Side-chain replacements in a minibinder against a MaoC-like domain

A site made of helices, strands and loops poses a mixed chemical problem: a binder must cover nonpolar side chains without stranding the polar groups among them. Here the site belongs to a MaoC-like domain-containing protein from Bacilli, and its partner is a 74-residue minibinder. All structures and binding effects described below come from prediction, not from measurement.

Target sequence: MQVVSLKTIRFKVTEQDIESYAELSGDVNPIHLNPEYAKAHGFSGKVAHGMLTMAKVWGILANEFDNMQFPAVFRLHFQSPVYVGETVELTIEEEDCSITITGKVVKGKASL

Starting binder: MSKKEKILAEYRKELKELRKELIEKYKDSDQKDLYNYFKGSPDEGYFNPERGMHITADEEFQKFLKIVVILINN

Computed backbone of the complex, before any changes:
Amino acid sequence: MQVVSLKTIRFKVTEQDIESYAELSGDVNPIHLNPEYAKAHGFSGKVAHGMLTMAKVWGILANEFDNMQFPAVFRLHFQSPVYVGETVELTIEEEDCSITITGKVVKGKASL
Amino acid sequence: MSKKEKILAEYRKELKELRKELIEKYKDSDQKDLYNYFKGSPDEGYFNPERGMHITADEEFQKFLKIVVILINN
């Protein structure tokens, strides 16, 4: 089986994103909103909401593959915190109807 | 209020309700990581690099993510 395409994409979870998601979802956990609280809990700064990061990855996949349908299988694995303001870099490999996501912070798979 | 603003307001309301429903749905499921992500539990501080979330045929979860994408891009 030959790799059809391999792309590198980058996105950032911004201060605006965090503030918007907290209001939109009601998830106001201070680890996401208060840098002093996050540092007291062992993080270097505010940590992005996991569901927000997941939504950003999904939106990137939908845009890259012109597929507005959520994949039948979508699995993400967070290997370390995603910090607010950090640029997340992902390598996306498509082979047939399968997508493999590889990155330092997040990895995963999707089936189109 | 424009048609777009009215639609976005409806999505905002729906997202909050979906989060509440999904928290309850996953609370006693074998998808504890998903529950923790929706609940935003500070007590677990949860970033487990060895586990992920398997998402299949769960209409409510898919709807949640679609609405988040719509809202953060508008």
């Amino acid at each position: 089986m030959q790799v059809v395409s391999l792309k590198t994409i980058r996105f950032k979870v911004t201060e605006q994103d965090i503030e918007s998601y907290a209001e939109l979802s009601g998830d106001v956990n201070p680890i996401h909103l208060n840098p002093e609280y996050a540092k007291a809990h062992g993080f270097s700064g505010k940590v992005a909401h996991g569901m927000l990061t997941m939504a950003k990855v999904w939106g990137i996949l939908a845009n890259e593959f012109d597929n507005m349908q959520f994949p039948a299988v979508f699995r993400l694995h967070f290997q370390s915190p995603v910090y607010v303001g950090e640029t997340v870099e992902l390598t996306i490999e498509e082979e047939d109807c399968s997508i493999t996501i590889t990155g330092k912070v997040v990895k995963g798979k999707a089936s189109l | 209020m424009s048609k777009k603003e009215k639609i976005l307001a409806e999505y905002r309301k729906e997202l909050k309700e979906l989060r509440k429903e999904l928290i309850e749905k996953y609370k006693d499921s074998d998808q504890k990581d998903l529950y923790n992500y929706f609940k935003g539990s500070p007590d677990e501080g949860y970033f487990n690099p060895e586990r992920g979330m398997h998402i299949t045929a769960d209409e409510e979860f898919q709807k949640f993510l679609k609405i988040v994408v719509i809202l953060i891009n508008n």

Each variant is made from, and compared with, the best design so far, called the parent.

1. T56E replaces a threonine on the binder's strand that only grazes target Val73. In the prediction, it seems to help binding greatly. Glu56 lies against target Arg75 and forms a salt bridge with it, while binder Glu59 and Lys63 gain contact with target Phe70. The charge pairing is the likeliest reason, and this variant becomes the parent.

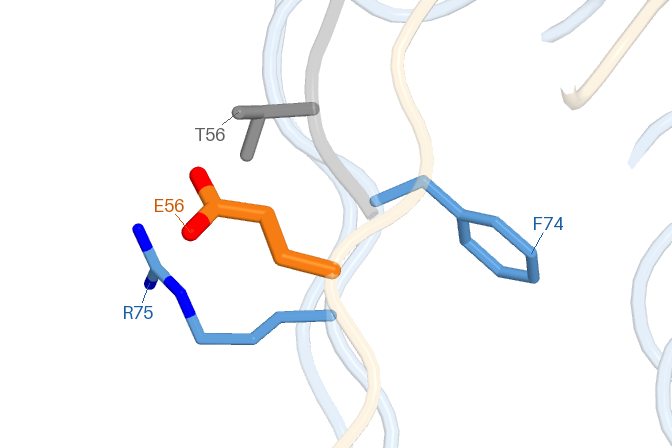
T56E near target Phe74 and Arg75, with the old binder laid onto the new pose, the old side chain gray, the new one orange and target residues blue. Here and below, any dashes link polar atoms that lie close in one sampled model; the text counts only contacts that most of the models share.

2. S41G removes the side chain of a binder loop serine that has no lasting target contact. Per the model, it probably lowers affinity. The backbone of Gly41 does hydrogen-bond to target Asn29, but glycine's flexibility may make the loop costlier to order. Serine stays.

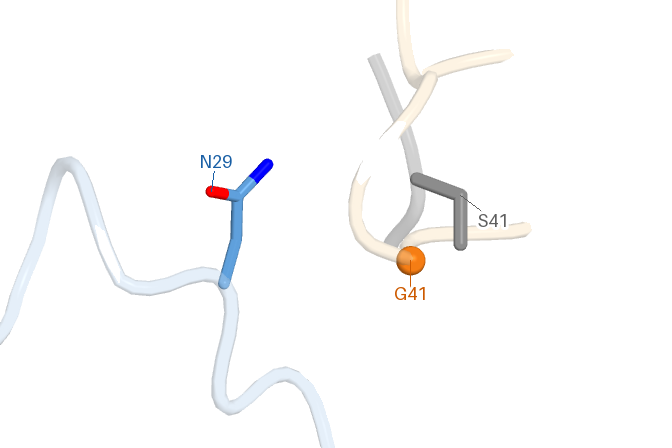
S41G beside target Asn29.

3. F47Y adds a hydroxyl to a binder loop ring that rests on target Phe78, Gln79, Ser80 and Pro81. Our model estimates that it diminishes binding. Tyr47 hydrogen-bonds to the backbone of target Ser80 but loses Gln79. The new bond may not repay the cost of stripping water from the hydroxyl.

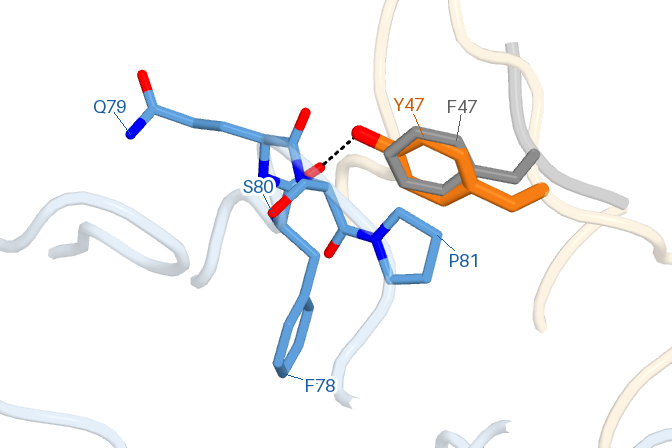
F47Y with target Phe78, Gln79, Ser80 and Pro81.

4. F64S replaces a ring on the binder's third helix that lies against target Met51. For this binder, it is predicted to hinder binding. Ser64 scarcely reaches Met51, binder Tyr37 loses that residue, and binder Gln62 loses its hydrogen bond to target Trp58. New contacts from the first helix apparently cannot make up for uncovering the methionine.

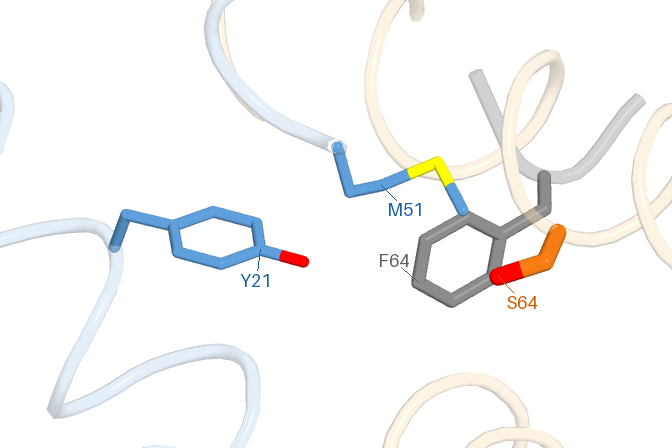
F64S with target Tyr21 and Met51.

5. H54S changes a binder strand residue that sits against target His77. The replacement seems not to matter for predicted binding. Ser54 hydrogen-bonds to the same histidine, so one modest interaction may stand in for another. The parent is retained.

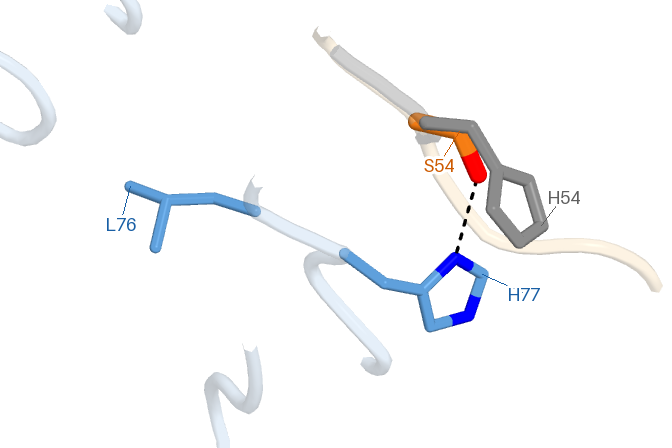
H54S with target Leu76 and His77.

6. Q62I+L65K alters the binder's third helix. Gln62 hydrogen-bonds to target Trp58 and the Pro71 backbone, and Leu65 covers target Met54, Ala55 and Trp58. Per the model, the pair probably lowers affinity. Ile62 has no stable contact, while Lys65 meets target Met51, Met54 and Phe70 and bonds to the Phe74 backbone. The pose shifts, and the backbone bond from binder Met53 to target Phe78 is lost. Either the missing glutamine bonds or a charge among nonpolar residues could be responsible.

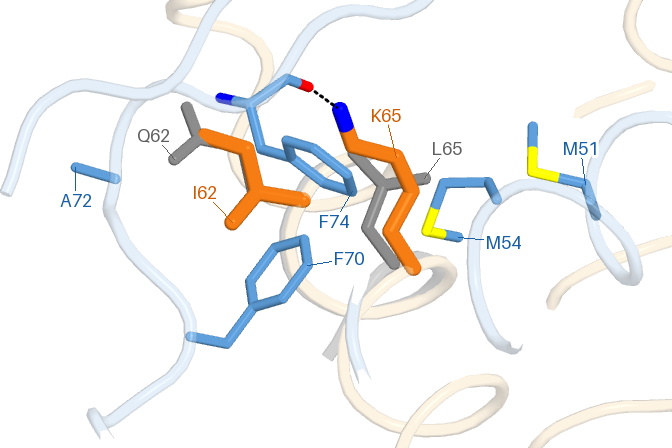
Q62I+L65K with target Met51, Met54, Phe70, Ala72 and Phe74, the old binder laid onto the new pose.

7. R51F changes a binder loop residue whose backbone hydrogen-bonds to target His77. Our model estimates that binding is essentially unchanged. Phe51 keeps the bond, which plausibly explains the tolerance, since a main-chain interaction need not depend on the side chain. Arginine stays.

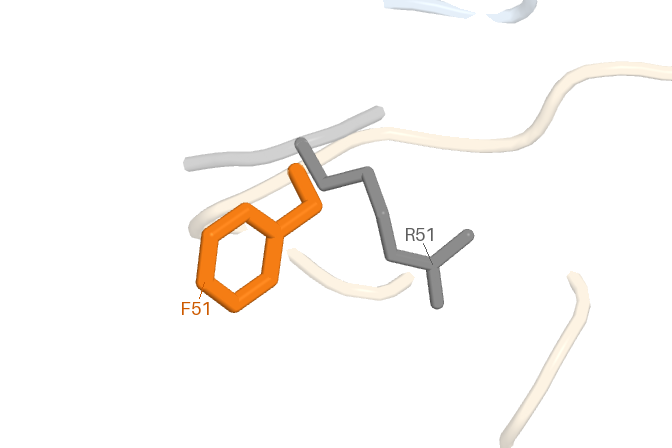
R51F, with no target residue near enough to be drawn.

8. P42S replaces a binder loop proline that touches target Asn29. For this binder, it is predicted to be binding-neutral. Ser42 makes no persistent contact, suggesting that the proline's touch contributes little. The parent stands.

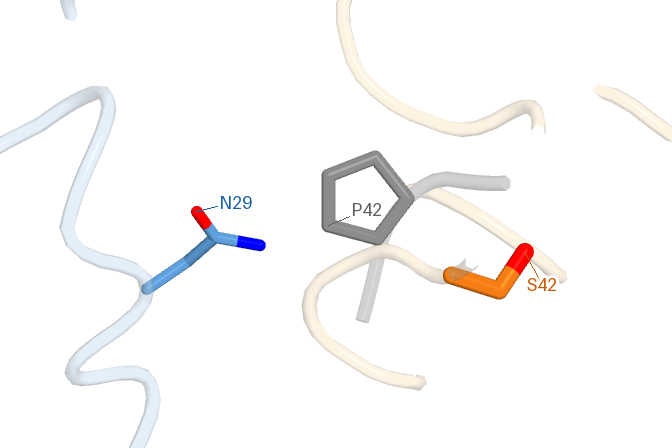
P42S beside target Asn29.

9. E59D shortens an acidic side chain on the binder's third helix that leans on target Phe70. It seems to make no difference to computed binding. Asp59 keeps the charge but only brushes target Phe70 and Pro71, so close packing here appears dispensable. Glutamate is kept.

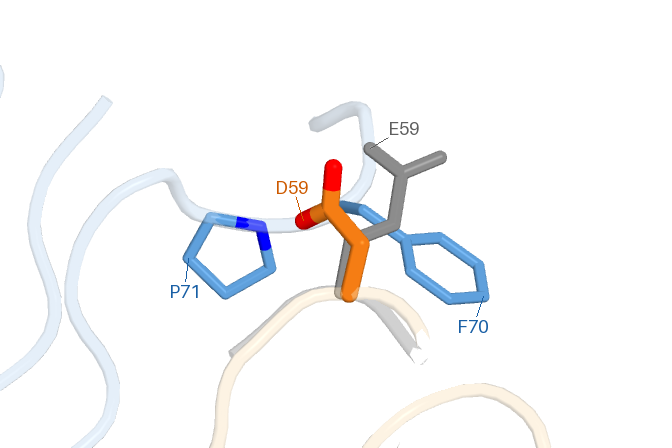
E59D with target Phe70 and Pro71.

10. I55Y+F61E changes binder Ile55, a strand residue touching target Met54 and Phe78, and Phe61, a third-helix residue touching target Met51 and Met54. Per the model, the pair probably weakens affinity. Tyr55 keeps the backbone bond to target Leu76 and meets both methionines but leaves Phe78, while Glu61 finds no steady partner. Extra bulk at 55 or a charge beside the methionines could be the cause.

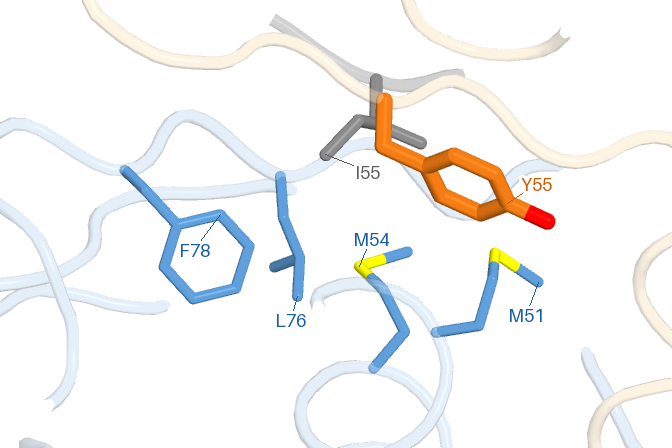
I55Y with target Met51, Met54, Leu76 and Phe78.

11. Q62S shortens the binder glutamine that bonds to target Trp58 and the Pro71 backbone and lies against Phe70 and Phe74. Our model estimates that it diminishes binding. Ser62 bonds to the backbone of target Pro71 and Ala72 but no longer reaches Trp58, and binder Glu59 and Lys63 lose target Phe70. Glutamine probably suits this position because it combines reach with a polar tip.

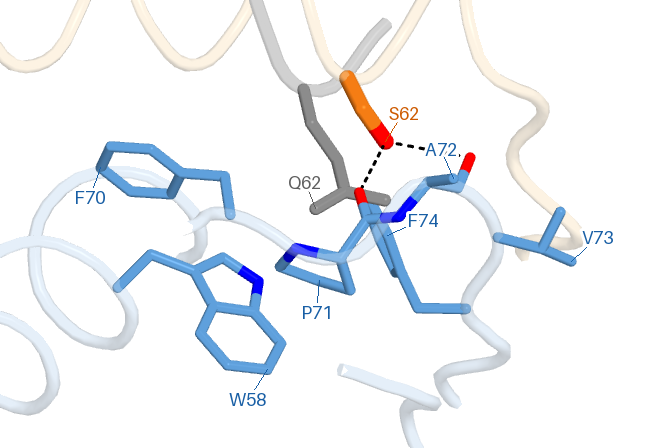
Q62S with target Trp58 and Phe70 through Phe74.

12. L34P replaces a leucine on the binder's second helix that contacts target Met54 in the parent. For this binder, it is expected to hinder binding. Pro34 holds no target contact, and distant hydrogen bonds to target His77 and Trp58 disappear. Proline lacks the amide hydrogen that helices rely on, so it may distort the fold as well as remove packing.

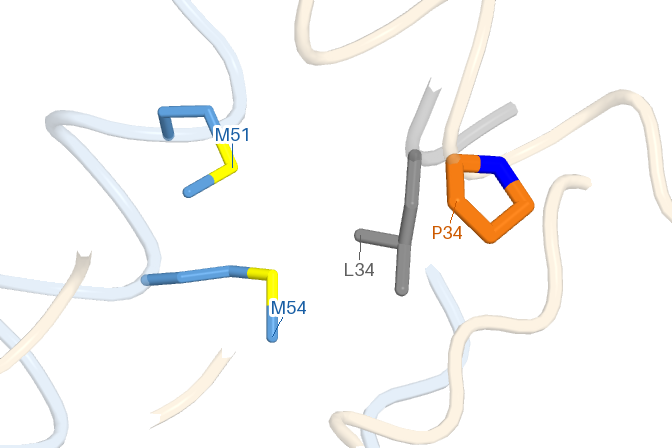
L34P with target Met51 and Met54.

13. M53G strips the side chain from a binder strand residue that pairs, backbone to backbone, with target Phe78. In the prediction, it seems to hurt binding. Gly53 keeps that bond, but binder Phe47 loses target Phe78 and binder Lys66 loses target Phe70. The methionine may help indirectly, by steadying the strand and the nearby loop.

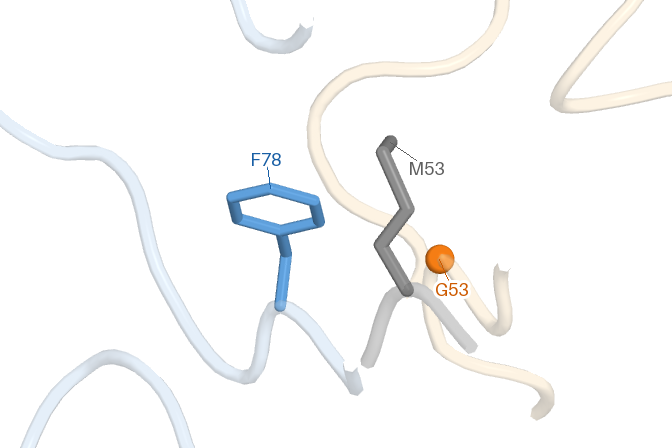
M53G beside target Phe78.

14. M53S+L65Y changes the same strand residue together with the binder leucine that covers target Met54, Ala55 and Trp58. Per the model, the pair probably lowers affinity sharply. Ser53 keeps the backbone bond and touches target Phe78, and Tyr65 adds target Met51 and Phe74 to the leucine's contacts, yet binder Gln62 stops packing against target Trp58. The larger ring may crowd the interface, though the loss of Met53 could also contribute.

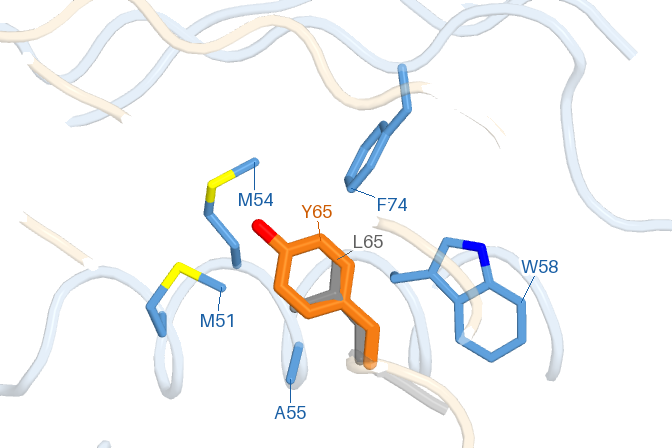
L65Y with target Met51, Met54, Ala55, Trp58 and Phe74.

15. F38L+F64Y replaces two binder rings, on the second and third helices, that both touch target Met51. Our model estimates that the pair boosts binding. Both new residues keep that contact, and Tyr64 adds a hydrogen bond to target Tyr21. A polar bond gained without uncovering the methionine is a plausible reason, but neither replacement is tested alone. Both pass into the new parent.

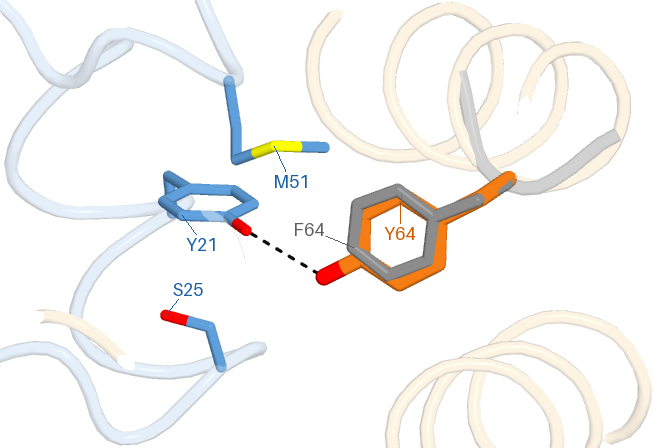
F64Y with target Tyr21, Ser25 and Met51.

16. Y37N replaces a ring on the binder's second helix that spans target Gly50, Met51 and Met54. For this binder, it is computed to be binding-neutral. Asn37 hydrogen-bonds to the backbone of target Gly50, and new contacts appear along the binder's strand, perhaps offsetting the lost packing. Tyrosine stays.

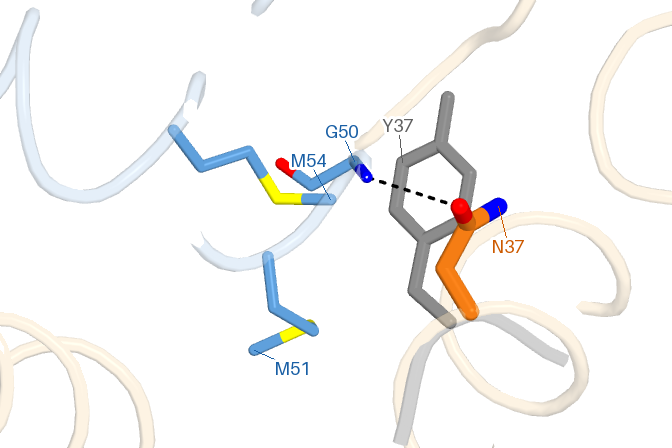
Y37N with target Gly50, Met51 and Met54.

17. F61V shrinks the binder's third-helix residue that lies on target Met51 and Met54. It seems to help predicted binding. Val61 only skims Met51, so local contacts do not explain the gain. Elsewhere, binder Lys16 reaches target Leu24 and Ser25, and binder Arg19 reaches target Asp27, so a smaller nonpolar residue may let the binder settle differently. This variant becomes the parent.

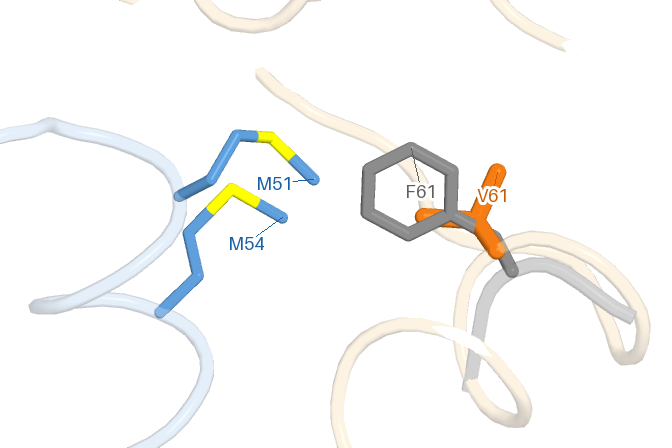
F61V with target Met51 and Met54.

18. L38R+I55F changes binder Leu38, which touches target Met51, and binder Ile55, which touches target Met54 and pairs with the Leu76 backbone. Per the model, the pair probably lowers affinity greatly. Arg38 has no lasting contact, while Phe55 keeps the pairing and meets target Met51, Met54 and Phe74. Binder Leu34 loses Met51. Charge beside a nonpolar patch, crowding by the ring, or both may disturb the second helix.

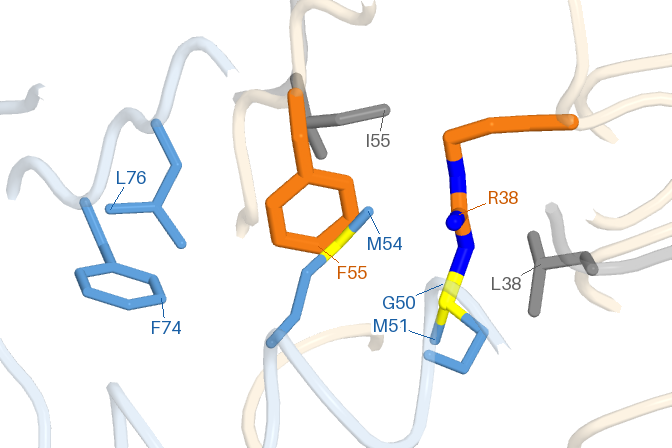
L38R+I55F with target Gly50, Met51, Met54, Phe74 and Leu76.

19. Y46E+K66R changes a binder loop tyrosine that touches target His32 and Val47 and bonds to the Gly50 backbone, and a third-helix lysine lying on target Trp58 and Phe70. Our model estimates that binding stays about the same. Glu46 keeps only His32, while Arg66 preserves both of the lysine's contacts. The tyrosine's other contacts may be dispensable, or the two effects may cancel. The parent is retained.

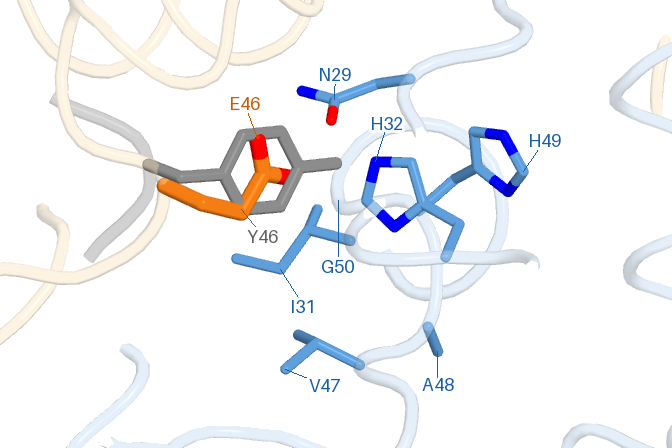
Y46E with nearby target residues, including His32, Val47 and Gly50.

The best design overall is variant 17, which carries F38L+T56E+F61V+F64Y. Its predicted binding is far better than that of the starting design, and its interface is modelled with confidence.

Final binder: MSKKEKILAEYRKELKELRKELIEKYKDSDQKDLYNYLKGSPDEGYFNPERGMHIEADEEVQKYLKIVVILINN

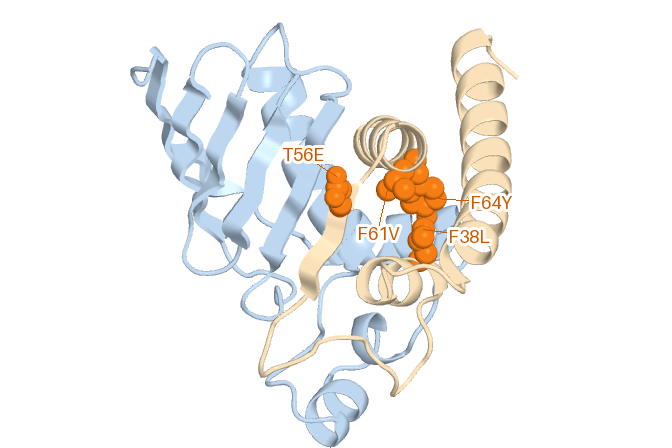
The whole final complex, with the target pale blue, the binder pale orange and the side chains that differ from the start shown as orange spheres.

The predictions favor a binder that covers target Met51, Met54 and Ala55 with well-fitted, largely nonpolar side chains. In the best design these include leucines at binder positions 34, 38 and 65 and a ring at 64, where tyrosine also bonds to target Tyr21. Larger is not always better, since valine outranks phenylalanine at binder position 61.

Along the target's strand, the favored design pairs its backbone at positions 53, 55 and 57 with target Phe78, Leu76 and Phe74. Glutamate at binder position 56, facing target Arg75, gives the largest predicted gain, although the final model shows the two in contact without the salt bridge. The predictions also prefer binder Gln62 for reaching target Trp58 and Pro71, binder Phe47 against target Phe78 through Pro81, and methionine at binder position 53. Binder positions 37, 42, 51, 54 and 59 tolerate the replacements tried, as do 46 and 66 when changed together.

In the binder, the predictions disfavor glycine at 41 or 53, proline at 34, tyrosine at 47 and serine at 62 or 64. Charges at 38, 61 or 65 and aromatic rings at 55 or 65 also look unfavorable, though that evidence comes only from paired replacements. An added hydrogen bond or contact does not by itself improve predicted binding, and must be weighed against the packing and backbone stability given up for it.